# Substitutions in a minibinder against deoxyuridine 5'-triphosphate nucleotidohydrolase

The target is deoxyuridine 5'-triphosphate nucleotidohydrolase.

Target sequence: MFLKIQGLNDGVKELYKNHPKPLPGDAGFDLYSPESITIKAGETKAVDLQIKASAHKDSQTAESIPYFIMPRSSISKTPLRLANSVGLIDAGYRGNLMALLDNIKDTDYTIEKGQRLLQAVAFDGSQISFELVEQLSTTVRGEGGIGSTGR

Starting binder sequence: STDPEDQPFVEMLMRELRAVARSTPEARRRIAPIVRAILERDAQGQNPVAVQAPGVDTTDPEGLRLSPRAARRFFRELRDLLAEMEAAEAQ

Predicted structure:
């Protein structure tokens, strides 16, 4: 899968410029926390990832596809959990990527800038490459979302 | 999110996941752990499904979530798909 990522400020753009190359067999593309954020004990918070993205089969395909947002295994070392079993990103979504995080323990937790708790995952589990773009294009998706169907 | 708006998302997502699951043994081996991880969280009774799509109010945590009916359908269909994939792996 190929991601086009629009960073919404220079700090977030710098994080993704340094994004590590995928290792063989990696299915996830790590998403950064763009700033330090405190989630209080027992709080559910919608965290703005300060990026917009479009997903494509490859760098040559104009049609956008949906994908998952999932937690990384490292989240288990924190009191935080994704408040939903999975995040679904529609092929046509061009808003800020969001994540709902629960603090399920009795201590406040501060996510640090550049911490990686979340990952994008392709529906087919394929490896993910990306490019930074200044602006996402107007959506071009298959009719009915993922596959071409009626509206 | 409202229930009528959520059913088309579930249908579309399950269509694509089925196409991947029925394409090649390699694709099944890649996606089966992903599907299993999603279902494991649901089996613990913890998690709705969150959706980010055109027309969803992403500033409202409840607006991000599928309706309970749409989420139950999604998890039912996903369980059926995992069983299909596991049966194919056993051959």
């Amino acid at each position: 899968m190929f991601l086009k990522i629009q960073g919404l400020n220079d700090g977030v753009k710098e994080l993704y410029k340094n994004h590590p190359k995928p290792l063989p067999g990696d299915a996830g593309f790590d998403l950064y926390s763009p700033e330090s954020i405190t989630i209080k004990a027992g709080e559910t918070k919608a965290v703005d990832l300060q990026i917009k993205a479009s997903a494509h089969k490859d760098s040559q395909t104009a049609e956008s596809i949906p994908y998952f947002i999932m937690p990384r295994s490292s989240i288990s070392k924190t009191p935080l959990r994704l408040a939903n079993s999975v995040g679904l990103i529609d092929a046509g979504y061009r808003g800020n990527l969001m994540a709902l995080l629960d603090n399920i323990k009795d201590t406040d937790y501060t996510i640090e800038k550049g911490q990686r708790l979340l990952q994008a995952v392709a529906f087919d589990g394929s490896q993910i490459s990306f490019e930074l773009v200044e602006q996402l294009s107007t959506t071009v998706r298959g009719e009915g979302g993922i596959g071409s169907t009626g509206r | 999110s409202t229930d009528p708006e959520d059913q088309p998302f579930v249908e579309m997502l399950m269509r694509e996941l089925r196409a991947v699951a029925r394409s090649t043994p390699e694709a099944r081996r890649r996606i089966a752990p992903i599907v299993r991880a999603i279902l494991e969280r649901d089996a613990q009774g913890q998690n709705p499904v969150a959706v980010q799509a055109p027309g969803v109010d992403t500033t409202d945590p409840e607006g991000l979530r599928l309706s309970p009916r749409a989420a139950r359908r999604f998890f039912r269909e996903l369980r059926d798909l995992l069983a299909e994939m596991e049966a194919a792996e056993a051959q």

All structures and binding changes described here are computational predictions, not experimental observations.

## Round 1: Leu17Phe and Val20Tyr

With Leu17Phe and Val20Tyr in its first helix, the binder ranks worse than the starting design. Phe17 meets the same target rings as leucine, Phe68 and Phe123, and Tyr20 adds a hydrogen bond to the backbone of target Asp124. Binder Phe9 gains target Asp90, but binder Glu16 loses target Phe123. The larger side chains may shift the helix unfavorably.

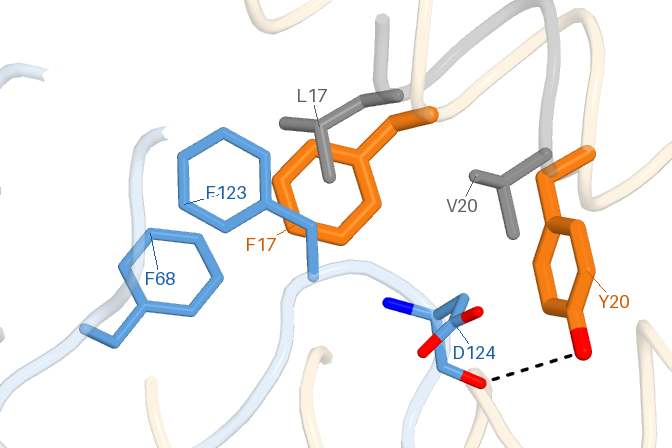
Leu17Phe and Val20Tyr beside target Phe68, Phe123 and Asp124, with old side chains gray, new ones orange and target residues blue. Only one of the repeated predictions is pictured each time, with dashes for its possible hydrogen bonds; a bond that most other predictions lack is treated as absent in the text.

## Round 2: Pro48Thr and Ala53Arg

Pro48Thr and Ala53Arg, in the loops flanking the binder's strand, make predicted binding far stronger, and this becomes the best design so far. Thr48 keeps proline's backbone hydrogen bond with target Ser85, adds a bond to the backbone of Ala83, and takes over the contact with target Asn84 from binder Asn47. Arg53 lies against target Asp90, as alanine does, but brings a positive charge that may complement the acid. Either substitution, or both, could account for the gain.

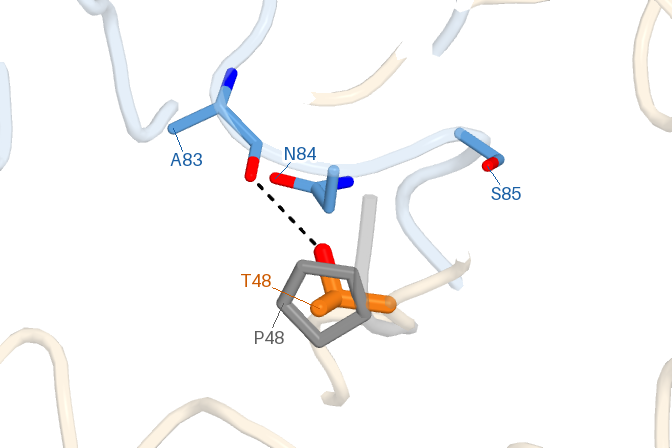
Pro48Thr with target Ala83, Asn84 and Ser85.

## Round 3: Thr48Met

Thr48Met leaves predicted binding about the same, so threonine stays. Methionine retains the contact with target Asn84 and the backbone bond with Ser85, but gives up the bond to Ala83. That bond may be dispensable, or offset by new ones from binder Arg41 to the target backbone at Leu82 and Asn84.

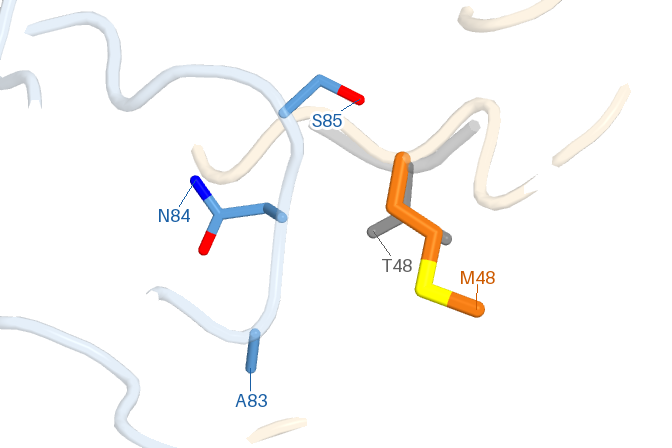
Thr48Met next to target Ala83, Asn84 and Ser85.

## Round 4: Ile34Glu and Val49Asp

Combining Ile34Glu in the second helix with Val49Asp just before the strand makes the modelled interaction far weaker. Glu34 still reaches target Met70 and Val121 but loses Phe68. Asp49 trades target Val86 for Leu88 and hydrogen-bonds to Ser85, while binder residues 48 and 50 lose their backbone bonds with target Ser85 and Val86. Placing carboxylates against nonpolar side chains probably carries a desolvation cost, compounded by the disturbed backbone pairing.

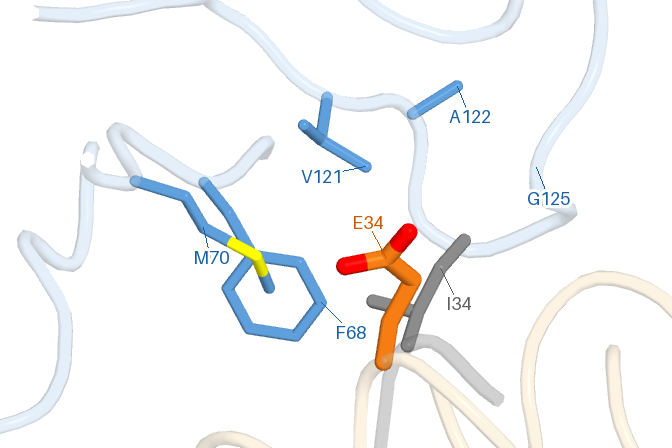
Ile34Glu among target Phe68, Met70 and Val121.

## Round 5: Ile38Tyr and Arg41Thr

The variant with Ile38Tyr and Arg41Thr, both in the second helix, ranks far worse than the best design so far. Tyr38 keeps target Phe68 and Val86 but loses Met70, and the shorter Thr41 touches target Ser85 without reaching Pro71. Binder Ile34 also leaves Met70, and binder Thr48 loses its backbone bond with Ser85, suggesting that helix and loop both sit less well.

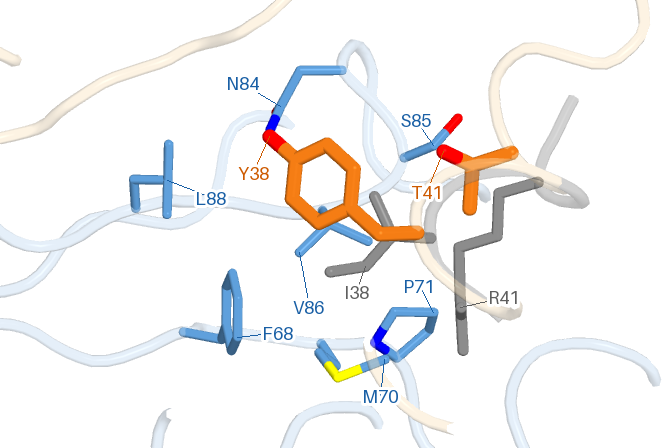
Ile38Tyr and Arg41Thr with target Phe68, Met70, Pro71, Ser85 and Val86.

## Round 6: Ala37Tyr and Val49Lys

With Ala37Tyr in the second helix and Val49Lys in the loop, the design is predicted to bind far worse. Alanine only grazes target Met70, whereas Tyr37 rests against both Met70 and Val86. Lys49 moves from target Val86 to Leu88 and bonds to the backbone of Asn84. Meanwhile, binder Ile34, Arg41 and Thr48 lose their respective links to target Val121, Pro71 and Ala83. As in round 4, a charge at position 49 is a plausible liability, though neither round isolates it.

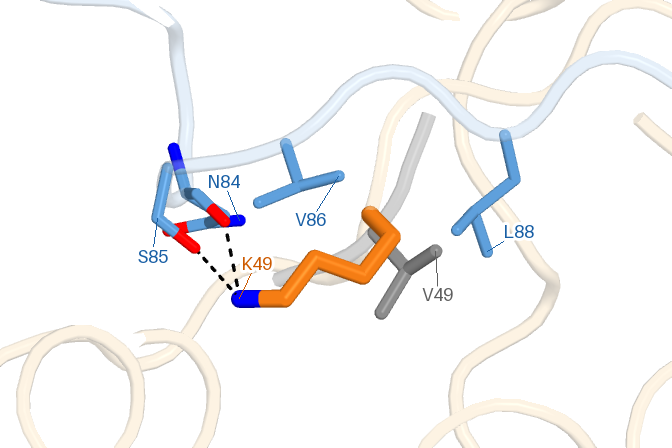
Val49Lys near target Asn84, Ser85, Val86 and Leu88.

## Round 7: Ile34Trp

Ile34Trp ranks about level with the best design so far and is not kept. Tryptophan preserves the contacts with target Phe68, Met70 and Val121 and extends to Phe123. This hydrophobic patch appears to have room for a large ring, although isoleucine already serves it adequately.

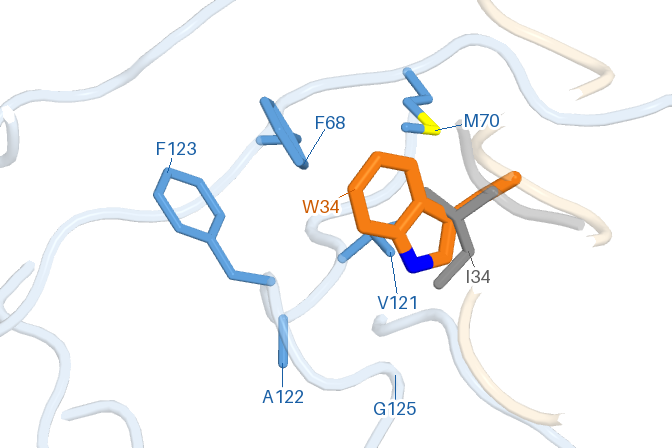
Ile34Trp among target Phe68, Met70, Val121 and Phe123.

## Round 8: Thr48Phe and Phe75Tyr

The pairing of Thr48Phe in the loop with Phe75Tyr in the third helix underperforms in silico. Tyr75 adds a hydrogen bond to its target neighbor, Ser85. Phe48 spreads over target Ala83, Asn84 and Leu100 but loses threonine's bonds to Ala83 and Ser85, and the backbone bond between binder Ala50 and target Val86 also goes. The new side-chain contacts seem a poor exchange for backbone pairing.

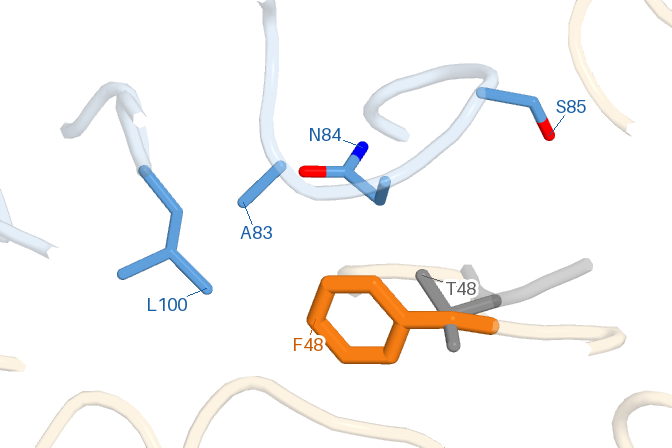
Thr48Phe with target Ala83, Asn84, Ser85 and Leu100.

## Round 9: Ala50Leu

Ala50Leu, in the strand, makes no appreciable difference to the modelled interaction, and alanine stays. Leucine maintains the contact with target Asn84 and the backbone bonds with Val86 and Leu88. It also reaches target Leu100, but binder Leu64 loses that same residue, so one leucine may simply replace the other.

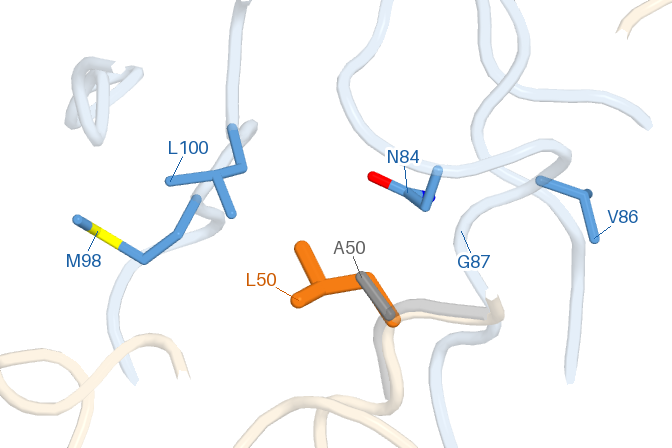
Ala50Leu beside target Asn84, Val86 and Leu100.

## Round 10: Leu13Ile

Leu13Ile, in the first helix, outperforms the best design so far in silico and is carried forward. Isoleucine keeps target Leu88 and Phe123 and adds Pro66. Binder Phe74 now meets target Val86 and Leu88, although binder Thr48 and Thr58 lose target Asn84 and Tyr93, respectively. The two side chains are isomers, so shape is the likely cause: branching close to the backbone may help the surrounding hydrophobic residues settle.

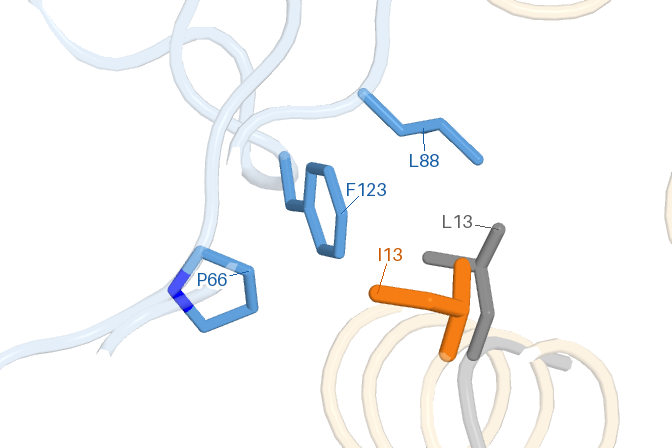
Leu13Ile with target Pro66, Leu88 and Phe123.

## Round 11: Ala19Leu and Pro61Leu

After Ala19Leu and Pro61Leu, predicted binding is essentially unchanged, and neither is retained. Position 19, in the first helix, has no lasting contact with the target in either form. Loop residue 61 switches from target Leu100 to Ala46, apparently an even trade of nonpolar contacts.

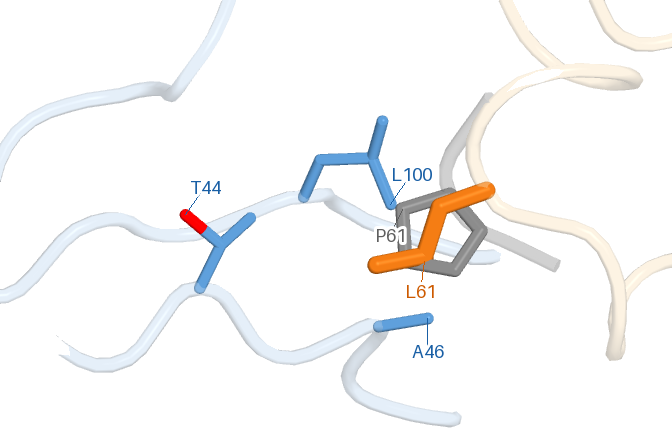
Pro61Leu near target Thr44, Ala46 and Leu100.

## Round 12: Ile31Phe and Arg41Tyr

Ile31Phe and Arg41Tyr, in the second helix, rank about equal to the best design so far, which stands. Phe31 adds target Phe68 to its contact with Phe123. Tyr41 keeps target Pro71, touches Leu82 and Ser85, and bonds to the backbone of Leu82 instead of Ser85. Unlike threonine in round 5, tyrosine seems long enough to fill arginine's role.

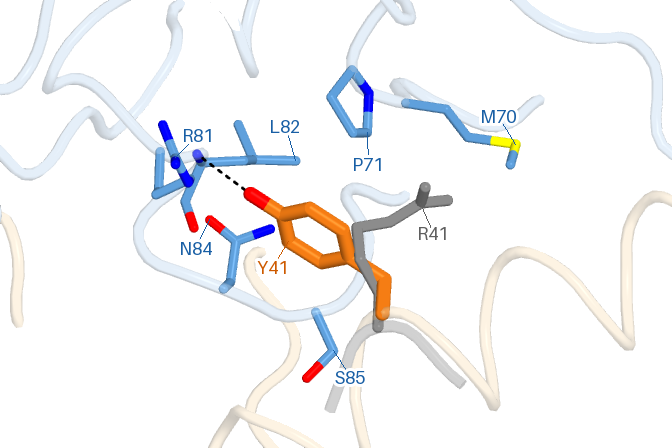
Arg41Tyr beside target Pro71, Leu82 and Ser85.

## Round 13: Ile31Leu and Thr48Asp

With Ile31Leu and Thr48Asp, the modelled interaction gets stronger, and both enter the best design so far. Isoleucine 31 sits against target Phe123, whereas leucine only brushes Phe68 and Phe123. Asp48 keeps the backbone bond with target Ser85 and replaces the bond to Ala83 with close contact and a hydrogen bond to Asn84. A carboxylate suits that residue's amide and may explain the gain, but the two substitutions are not tested separately.

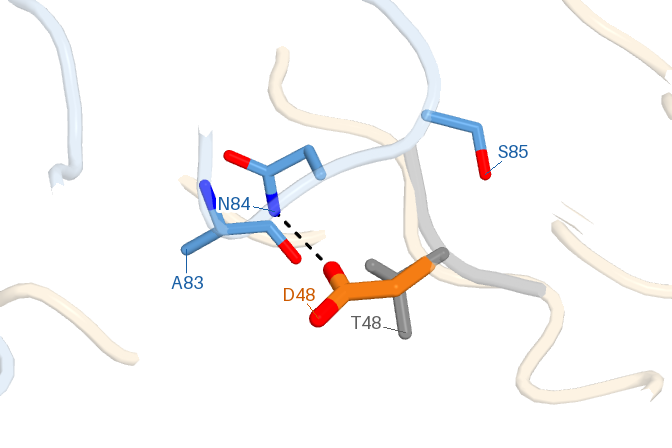
Thr48Asp with target Ala83, Asn84 and Ser85.

## Round 14: Glu16Gly and Arg53Val

Glu16Gly in the first helix and Arg53Val after the strand make predicted binding far weaker. Gly16 all but loses target Phe123, and binder Phe9 and Ile13 lose target Leu88 and Pro66, respectively. Val53 still touches target Asp90 but offers no opposite charge. Glycine may loosen the helix, valine may forfeit an electrostatic attraction, or both.

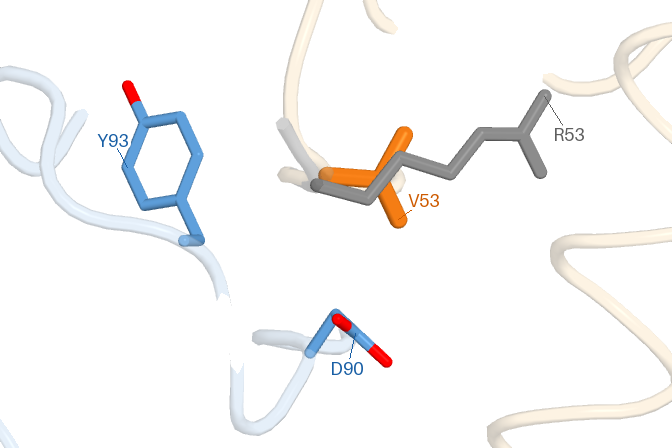
Arg53Val next to target Asp90 and Tyr93.

## Round 15: Ile13Val

The Ile13Val variant is predicted to bind about as well as the best design so far, and isoleucine stays. Valine holds target Leu88 and Phe123 but not Pro66, while binder Val51 loses Leu88. This suggests that the branching shared by valine and isoleucine matters more than reaching Pro66.

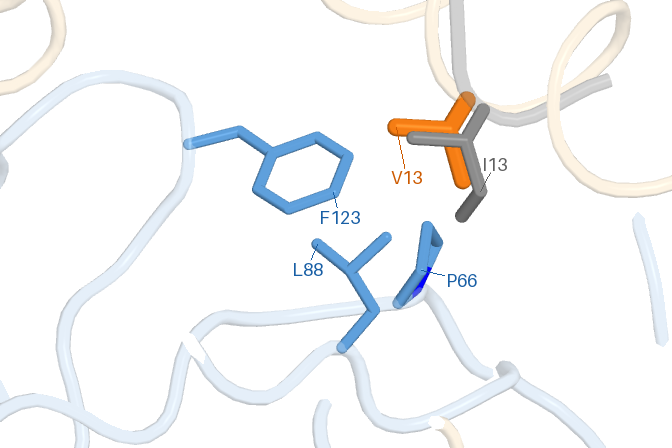
Ile13Val among target Pro66, Leu88 and Phe123.

## Round 16: Asp42Ala and Thr58Pro

Asp42Ala and Thr58Pro leave the ranking much as it is and are set aside. Position 42, in the second helix, only skims target Ser85 either way, and loop residue 58 stays against target Met98. Binder Asp48 loses its bond to target Asn84, perhaps compensated by new bonds from binder Gln46 and Asp48 to the same target loop.

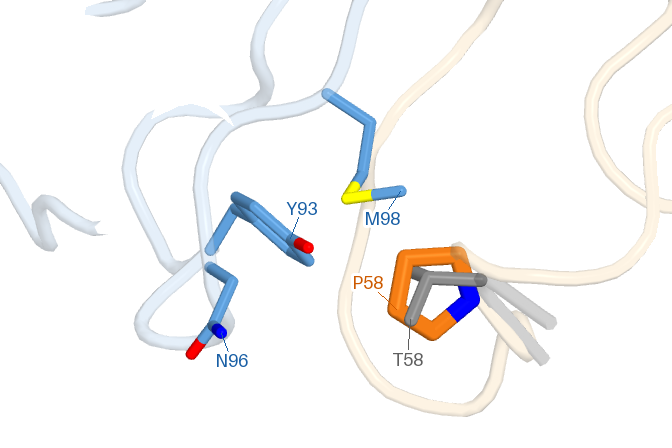
Thr58Pro near target Tyr93, Asn96 and Met98.

## Round 17: Gln52Lys

Gln52Lys, in the strand, underperforms in silico. Lysine preserves the backbone bonds with target Leu88 and Asp90 and still lies among Ile89, Tyr93 and Met98, but lacks glutamine's hydrogen bond to the Met98 backbone. Binder Val51 and Pro61 also lose target Leu88 and Leu100, respectively. A neutral amide that can both donate and accept hydrogen bonds probably suits this largely nonpolar site better than a charged amine.

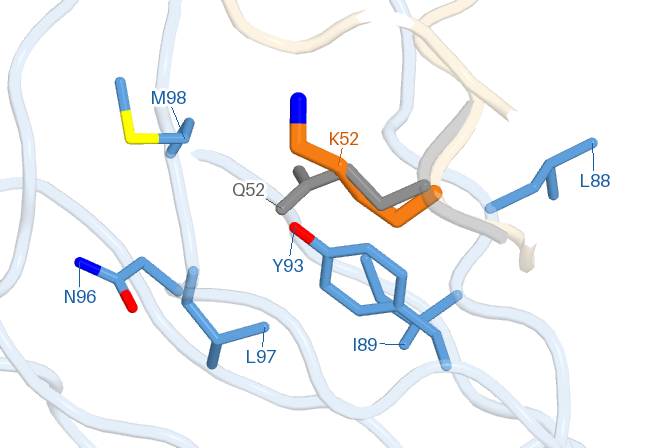
Gln52Lys with target Leu88, Ile89, Tyr93 and Met98.

## Round 18: Phe9Leu and Ala50Tyr

Phe9Leu in the first helix and Ala50Tyr in the strand give weaker predicted binding. Leu9 keeps target Asp90 but loses Leu88. Tyr50 gains target Ala83 and Leu100 while losing its backbone bond with Val86, and binder Asp48 no longer bonds to target Asn84. The ring may strain a strand pairing that leucine leaves intact in round 9, though Phe9Leu may also contribute.

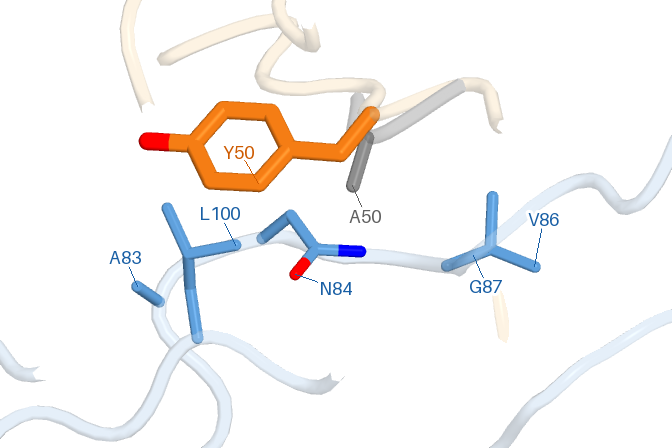
Ala50Tyr beside target Ala83, Asn84, Val86 and Leu100.

## The final design

The best design overall comes from round 13 and ranks far better than the start. It carries Leu13Ile, Ile31Leu, Pro48Asp and Ala53Arg, and its interface is predicted with confidence.

Final binder sequence: STDPEDQPFVEMIMRELRAVARSTPEARRRLAPIVRAILERDAQGQNDVAVQRPGVDTTDPEGLRLSPRAARRFFRELRDLLAEMEAAEAQ

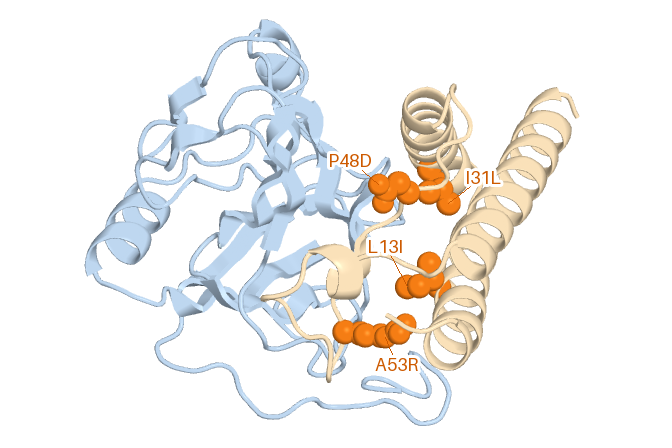
The whole final complex, with the target pale blue, the binder pale orange and side chains that differ from the start as orange spheres.

## What this target wants from a binder

The predictions favor intact backbone pairing of binder residues 48, 50 and 52 with target Ser85, Val86, Leu88 and Asp90. Every variant that loses one of these bonds ranks worse. Along this segment they favor alanine or leucine at 50 and glutamine at 52. Aspartate at 48, facing target Asn84, and arginine at 53, facing target Asp90, also look favorable, although each arrives with a second substitution.

From the helices, the predictions favor nonpolar cover for target Phe68, Met70, Val86, Leu88, Val121 and Phe123. Binder positions 9, 13, 17, 20, 34, 38 and 74 supply it, with isoleucine or valine preferred at 13 and either isoleucine or tryptophan accepted at 34. Position 41 appears to need a long side chain that reaches target Pro71 and hydrogen-bonds to the nearby backbone.

Lysine at 52 is disfavored on its own. On the less certain evidence of paired substitutions, the predictions also argue against charge at 49, an acid at 34, glycine at 16, short side chains at 41 and 53, and aromatic rings at 17, 20, 37, 38, 48 and 50. Added bulk often makes new contacts, but here those contacts do not make up for lost backbone pairing.